# Fitting a minibinder to a viral ankyrin repeat protein

A binder for this ankyrin repeat protein from Megamimivirinae must cover a largely helical patch of aliphatic and aromatic side chains while accommodating the lysines and polar amides among them. The problem is to bury the oily surface without crowding it or leaving polar groups unpaired.

Target: MEILTENEEINKLPELMSTDEYQNTAFQQYYFAKITKLGYLEIMKMMIDNGFNIKIFYNICMNTACKNGLLDVVKFLIENKYKPDKPCEHYAVTLAFEHNHTDILKYLIDNNYVKYNVRFSLKSIELVMDRKYYDSLKYISTLSDFNKRKVIMVAKKNQIDWVDIFVA

Starting minibinder: MTKEEALEILIEYARRRAPHDWPYIEKQLKKMSPNIDKAISFLIAYLMFVDDRFDPKKYLEVLK

Here is the predicted structure of the unmutated complex.
Amino acid sequence: MEILTENEEINKLPELMSTDEYQNTAFQQYYFAKITKLGYLEIMKMMIDNGFNIKIFYNICMNTACKNGLLDVVKFLIENKYKPDKPCEHYAVTLAFEHNHTDILKYLIDNNYVKYNVRFSLKSIELVMDRKYYDSLKYISTLSDFNKRKVIMVAKKNQIDWVDIFVA
Amino acid sequence: MTKEEALEILIEYARRRAPHDWPYIEKQLKKMSPNIDKAISFLIAYLMFVDDRFDPKKYLEVLK
Repeated sequence: MEILTENEEINKLPELMSTDEYQNTAFQQYYFAKITKLGYLEIMKMMIDNGFNIKIFYNICMNTACKNGLLDVVKFLIENKYKPDKPCEHYAVTLAFEHNHTDILKYLIDNNYVKYNVRFSLKSIELVMDRKYYDSLKYISTLSDFNKRKVIMVAKKNQIDWVDIFVA
Repeated sequence: MTKEEALEILIEYARRRAPHDWPYIEKQLKKMSPNIDKAISFLIAYLMFVDDRFDPKKYLEVLK
């Protein structure tokens, strides 16, 4: 099996799906991972409609979408209710926060898909602050006094003016 | 390489590179036992998600 470039793989998927090679479960799972990381939602839907078992990969798909800023994939996973009892684990929320995907944070939290108190570790806040991801810092500060106090504490520790975080 | 060797390598890789996911991975591998092809296929896909530097090629060849 030859490994193609990302564009070559995507362009060949309709052709590949009709071959005996594609009917191999490993081949399907490999391509599903590749197209999901790239955010090709329509191809993801096509593969699931053709029998790909999304449920065993649900959490890692959610983690990947949150890490990579793929809001349409996040919405797809949740709105199709593949895992209705716990649609979003805390780690996925942490990944969206650490990678400054505030649109994903707002979607998950404001719509109550995260059903526990959302608290971010000092390590995560230090990382986000070092990266200057102020939108995410501002947002989590609105969620609770606990998160806001942590943001201010880390800013003081690192000699960062908290006005820059909240005004920027 | 043999399928058993590939599985052992992939398990070690997953334990080191996907520690947050390892409890779930282990649970799924137990459900797939003794289907080694299924276990290898699952690990390849999972590691493709987790680690951008993971090269699946030689492990895909084992499943031919």

Nothing here is measured in a laboratory: the structures are computed, and each outcome reflects a model's assessment of the interface. Every variant is compared with the template, the best design so far.

## F49M and K64Q

This pair is predicted to improve binding and becomes the template. In the binder's third helix, Phe49 lies against target Phe32, Ala33, Thr36, Phe57, Ile60, Cys61 and Thr64. Met49 keeps Ala33, Thr36, Phe57 and Ile60, and its flexible chain may fit more easily. Binder Gln64 also reaches target Phe27, where the terminal lysine had no lasting contact, so either change could be responsible.

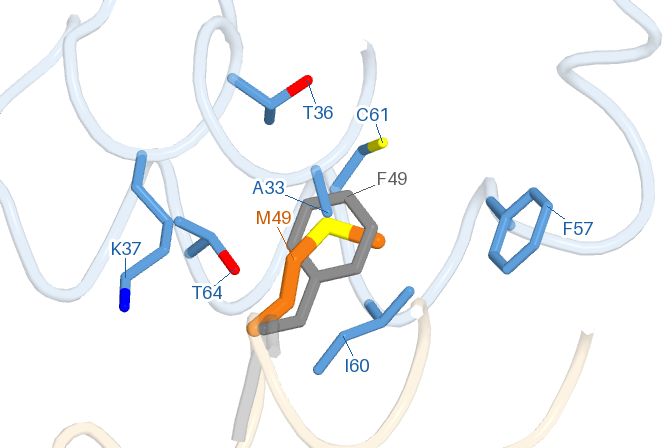
F49M beside target Ala33, Thr36, Phe57 and Ile60, with the old side chain gray, the new one orange and target residues blue. Only one of the repeated predictions is pictured each time, with dashes for its possible hydrogen bonds; a bond that most other predictions lack is treated as absent in the text.

## D21A, Y24L, M49L and D52N

This variant ranks far lower, and the model cannot place it reliably. It removes the hydroxyl that bonds binder Tyr24 to the target's Ile56 backbone and the charge that pairs binder Asp52 with target Lys37. It also alters the buried Met49 and peripheral Asp21, leaving no single cause identifiable.

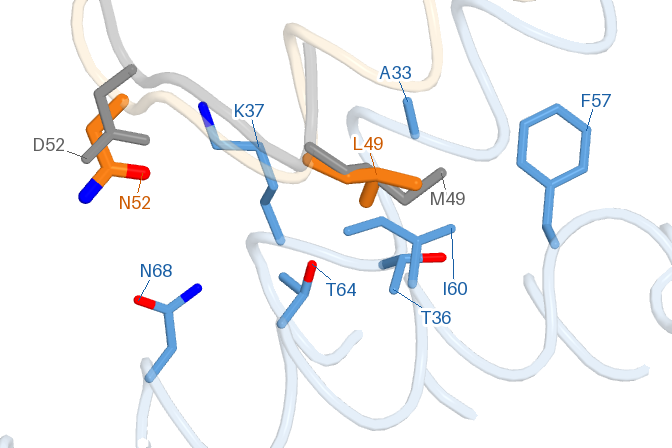
M49L and D52N near target Thr36, Lys37, Phe57 and Ile60.

## D52E and P56Y

Predicted affinity decreases sharply. In the binder's loop, the longer Glu52 loses the salt bridge to target Lys37. In helix 4, Tyr56 meets target Tyr30 as proline did, but with much more bulk. Either could contribute.

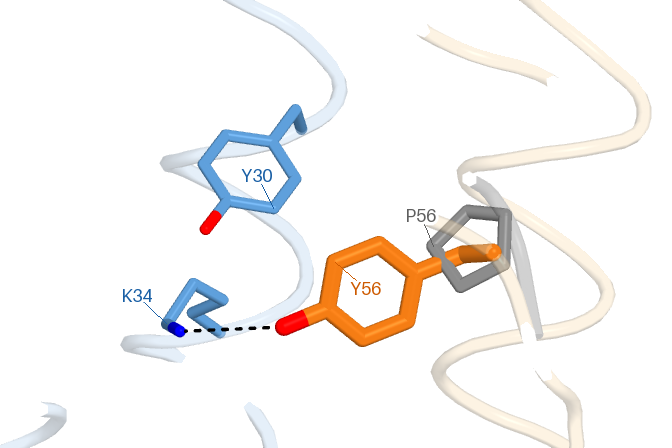
P56Y beside target Tyr30 and Lys34.

## A45I

Isoleucine is predicted to impair binding. It keeps alanine's contacts with target Gln29 and Phe57 and adds Phe52, but neighboring contacts suffer: binder Ser41 loses Ala26, Phe42 its backbone hydrogen bond to Gln29, and Met49 its contact with Phe57. The branched side chain probably wedges helix 3 out of position.

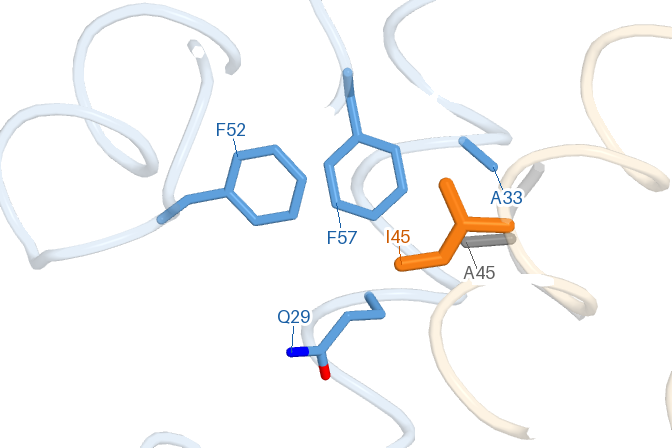
A45I among target Gln29, Ala33, Phe52 and Phe57.

## H20P, Q28M, S41A and P56G

Together these changes are predicted to destabilize the complex. Binder Pro20 retains target Tyr91 and Met28 gains Ile56, but Ala41 cannot hydrogen bond to Gln29, and Gly56 hardly reaches Tyr30. Helix 2 gains contacts while helix 3 loses some, suggesting an unfavorable shift in seating.

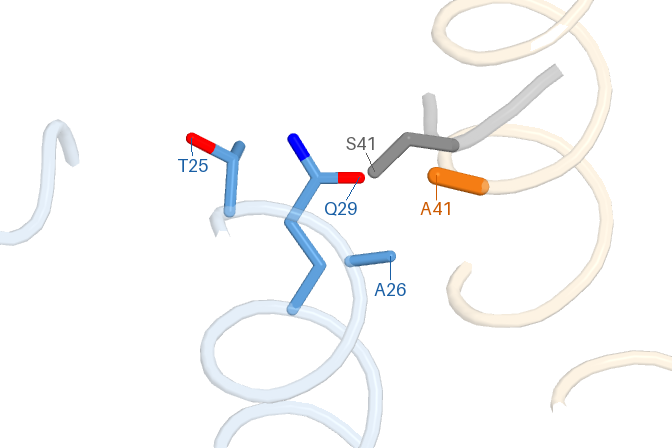
S41A near target Thr25, Ala26 and Gln29.

## V50A

Predicted binding is stronger, and this variant becomes the template. Val50, at the end of binder helix 3, rests against target Ile60, whereas alanine only grazes it. The contacts do not explain the gain, though alanine's greater helix propensity or relief of crowding might.

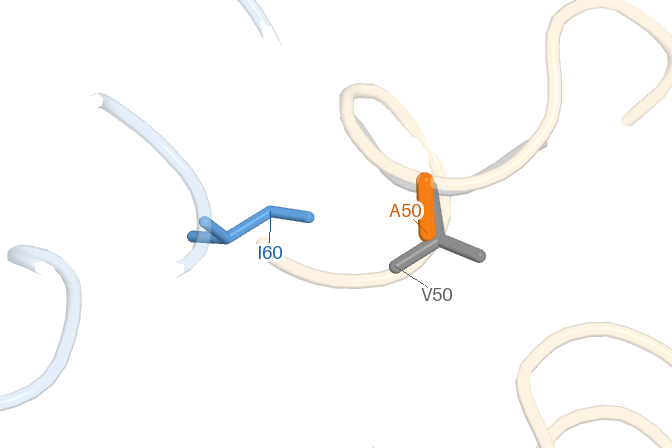
V50A beside target Ile60.

## P56A

Predicted affinity is essentially unchanged, so the template stays. Binder Ala56 covers target Tyr30 as proline does, suggesting that a small nonpolar side chain suffices.

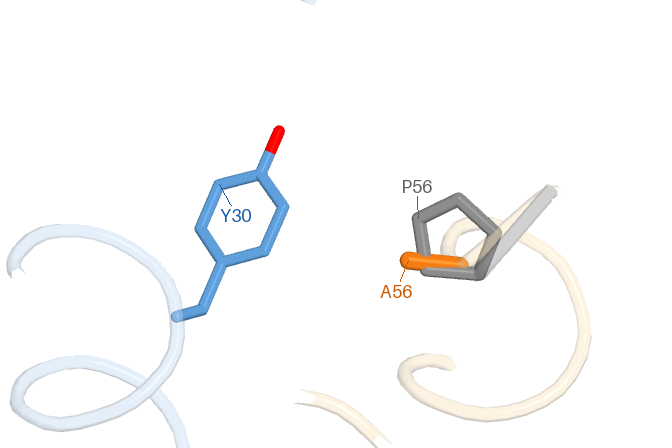
P56A beside target Tyr30.

## F42Y and K57L

This variant ranks level with the template and is not kept. Binder Tyr42 preserves the ring's contacts with target Ile56 and Phe57 and adds a hydrogen bond to the Ile56 backbone. Leu57, replacing a lysine without lasting contacts, only brushes target Ile3 and Tyr30. The additions bring no evident benefit.

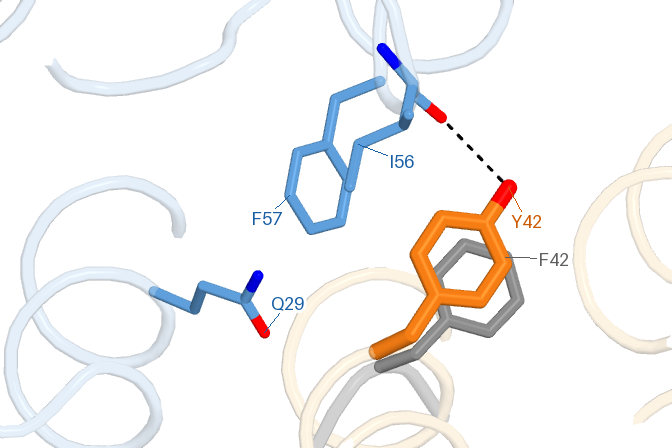
F42Y near target Gln29, Ile56 and Phe57.

## Y46L and D52E

The pair is predicted to weaken binding. Tyr46 in binder helix 3 spans target Phe57 and Ile60, while the shorter leucine reaches only Ile60. Glu52 also gives up the salt bridges that Asp52 makes with target Lys37 and, in this template, Lys67.

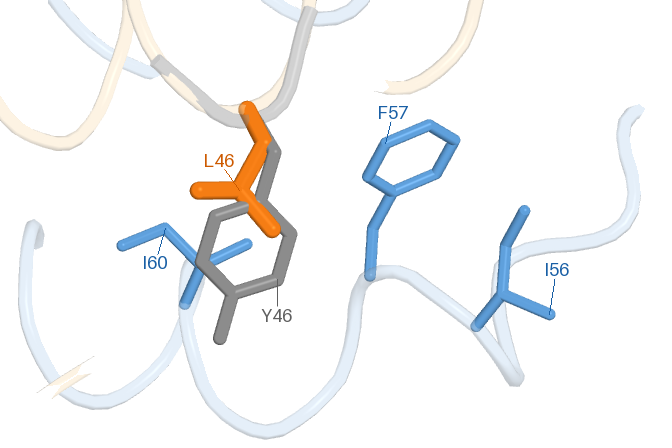
Y46L near target Ile56, Phe57 and Ile60.

## Y24M, S41H, F42V and M48W

Predicted affinity falls steeply, and no dependable binding arrangement emerges. The binder loses the aromatic rings beside target Ile56 and the serine that bonds to Gln29. Tryptophan must also fit where Met48 lies along target Tyr30, Ala33 and Lys34. Lost contacts and crowding are both plausible causes.

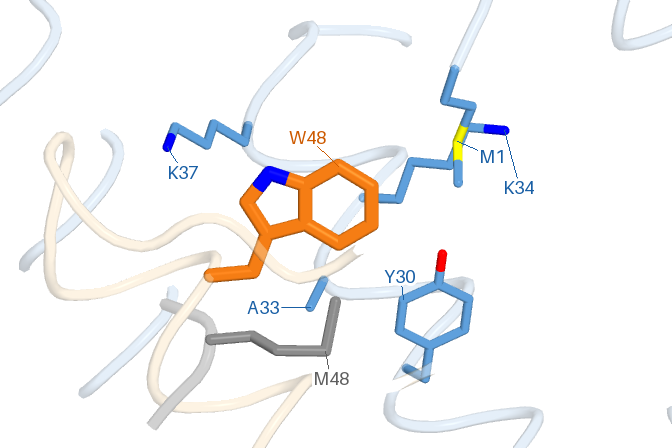
M48W near target Tyr30, Ala33, Lys34 and Lys37.

## D21H and A50F

This variant ranks lower. Binder His21, like aspartate, only skims target Ile60 and Asn63. Phe50 restores contact with Ile60, while binder His20 loses target Tyr91. The result fits a preference for a small residue at position 50, although D21H may contribute.

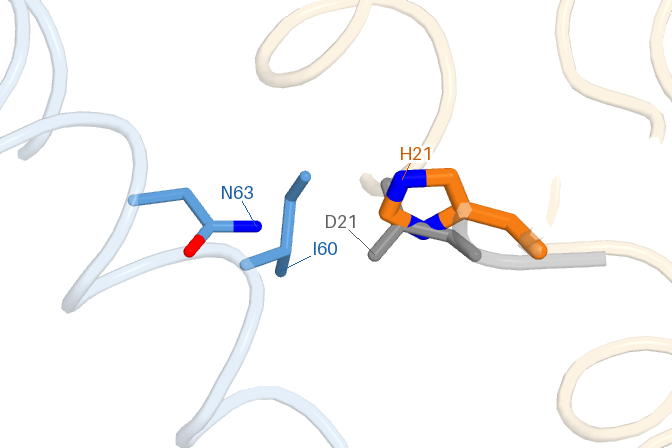
D21H near target Ile60 and Asn63.

## M49W

Tryptophan is predicted to destabilize the complex greatly. It retains methionine's partners, adds target Phe32, Lys37, Cys61 and Thr64, and hydrogen bonds to Thr36. However, binder Asp52 loses its salt bridge to target Lys67. The rigid indole may overfill the pocket, so broader contact need not mean a better fit.

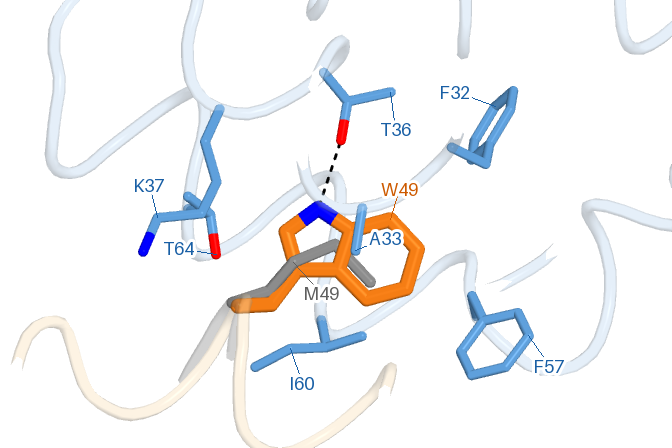
M49W among target Phe32, Ala33, Thr36, Phe57 and Ile60.

## R15K

Predicted binding holds steady, and the change is not adopted. This exchange in binder helix 1 preserves the charge, and neither side chain engages the target persistently.

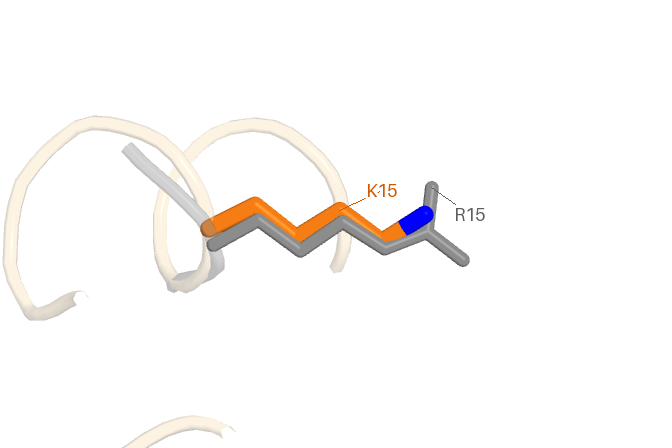
R15K, with no target residue close enough to draw.

## D52E

Alone, this change leaves the ranking about the same, and the template keeps Asp52. Glutamate forfeits the salt bridges to target Lys37 and Lys67, perhaps cheaply because water competes for exposed charges. This points to Y46L as the costly change in its earlier pairing. It also casts suspicion on P56Y, although that variant had a different template.

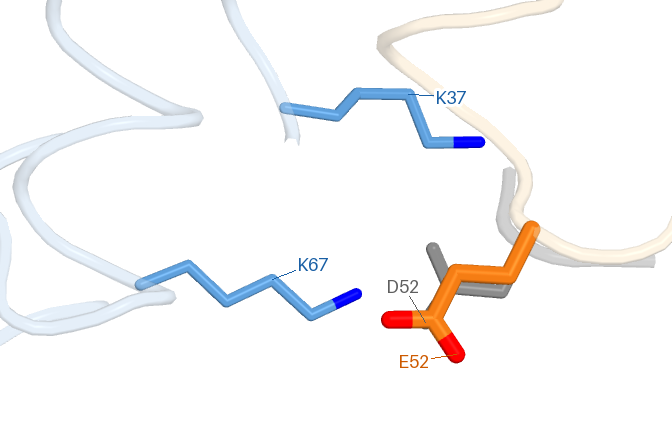
D52E near target Lys37 and Lys67.

## Q28H, A39Q, F42Y and K57L

This combination is predicted to stabilize the complex and becomes the template. Binder Tyr42 again bonds to the target's Ile56 backbone, and Leu57 remains marginal. Since that pair was neutral, the gain appears to require Q28H, A39Q or both. His28 in helix 2 is the likelier contributor, as it settles against Ile56, which glutamine scarcely reached. Position 39 has no lasting target contact before or after.

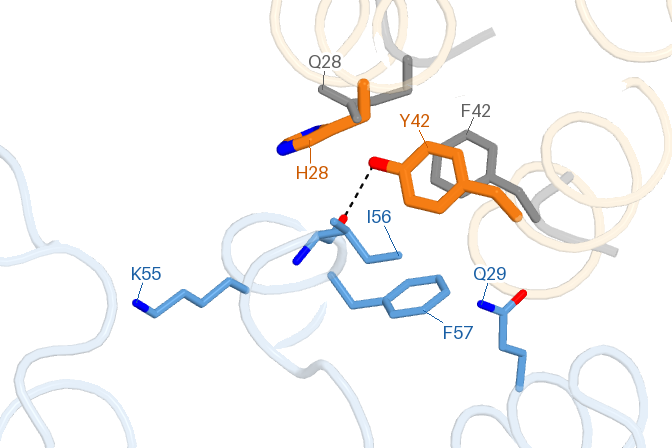
F42Y and Q28H near target Gln29, Lys55, Ile56 and Phe57.

## M32H

Predicted affinity decreases, so Met32 stays. Methionine in binder helix 2 lightly touches target Ile56, and histidine loses even that. So faint a contact explains little, and the binder's own packing may be involved.

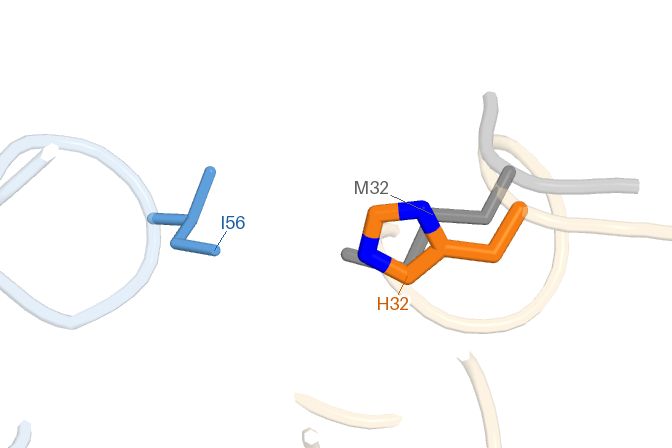
M32H near target Ile56.

## What the target asks of a binder

The best design carries Q28H, A39Q, F42Y, F49M, V50A, K57L and K64Q. It ranks far higher than the start, with a confidently predicted interface.

Final minibinder: MTKEEALEILIEYARRRAPHDWPYIEKHLKKMSPNIDKQISYLIAYLMMADDRFDPLKYLEVLQ

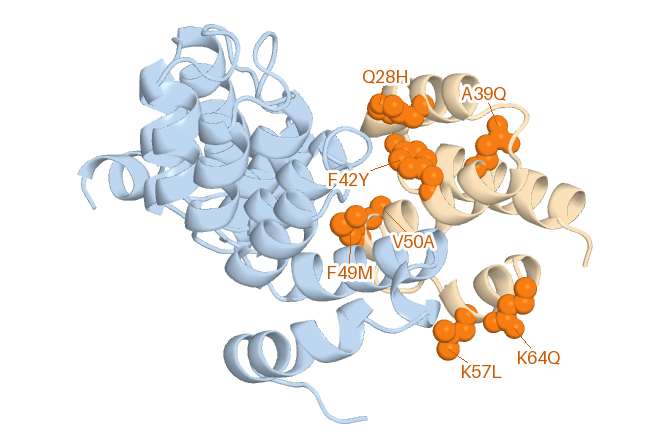
The final complex, with the target pale blue, the binder pale orange and side chains that differ from the start as orange spheres.

The predictions favor a closely seated third helix over target Ala33, Thr36, Phe57 and Ile60. On the binder, that means flexible methionine at 49, small alanines at 45 and 50, and probably an aromatic ring at 46. Tyr42 and His28 cover target Ile56, while Met48, Leu60 and a compact proline or alanine at 56 cover target Tyr30. Methionine is preferred to histidine at 32.

Around this core, binder Ser41 hydrogen bonds to target Gln29, Asp21 to Asn63 and Tyr24 now to Glu89, while His20 rests against Tyr91. None of these is tested alone. Asp52 pairs with target Lys37, but glutamate is tolerated there.

The clearest thing to avoid is excess bulk on the binder's buried face: isoleucine at 45 and tryptophan at 49 each reach more of the target, yet each is predicted to impair binding.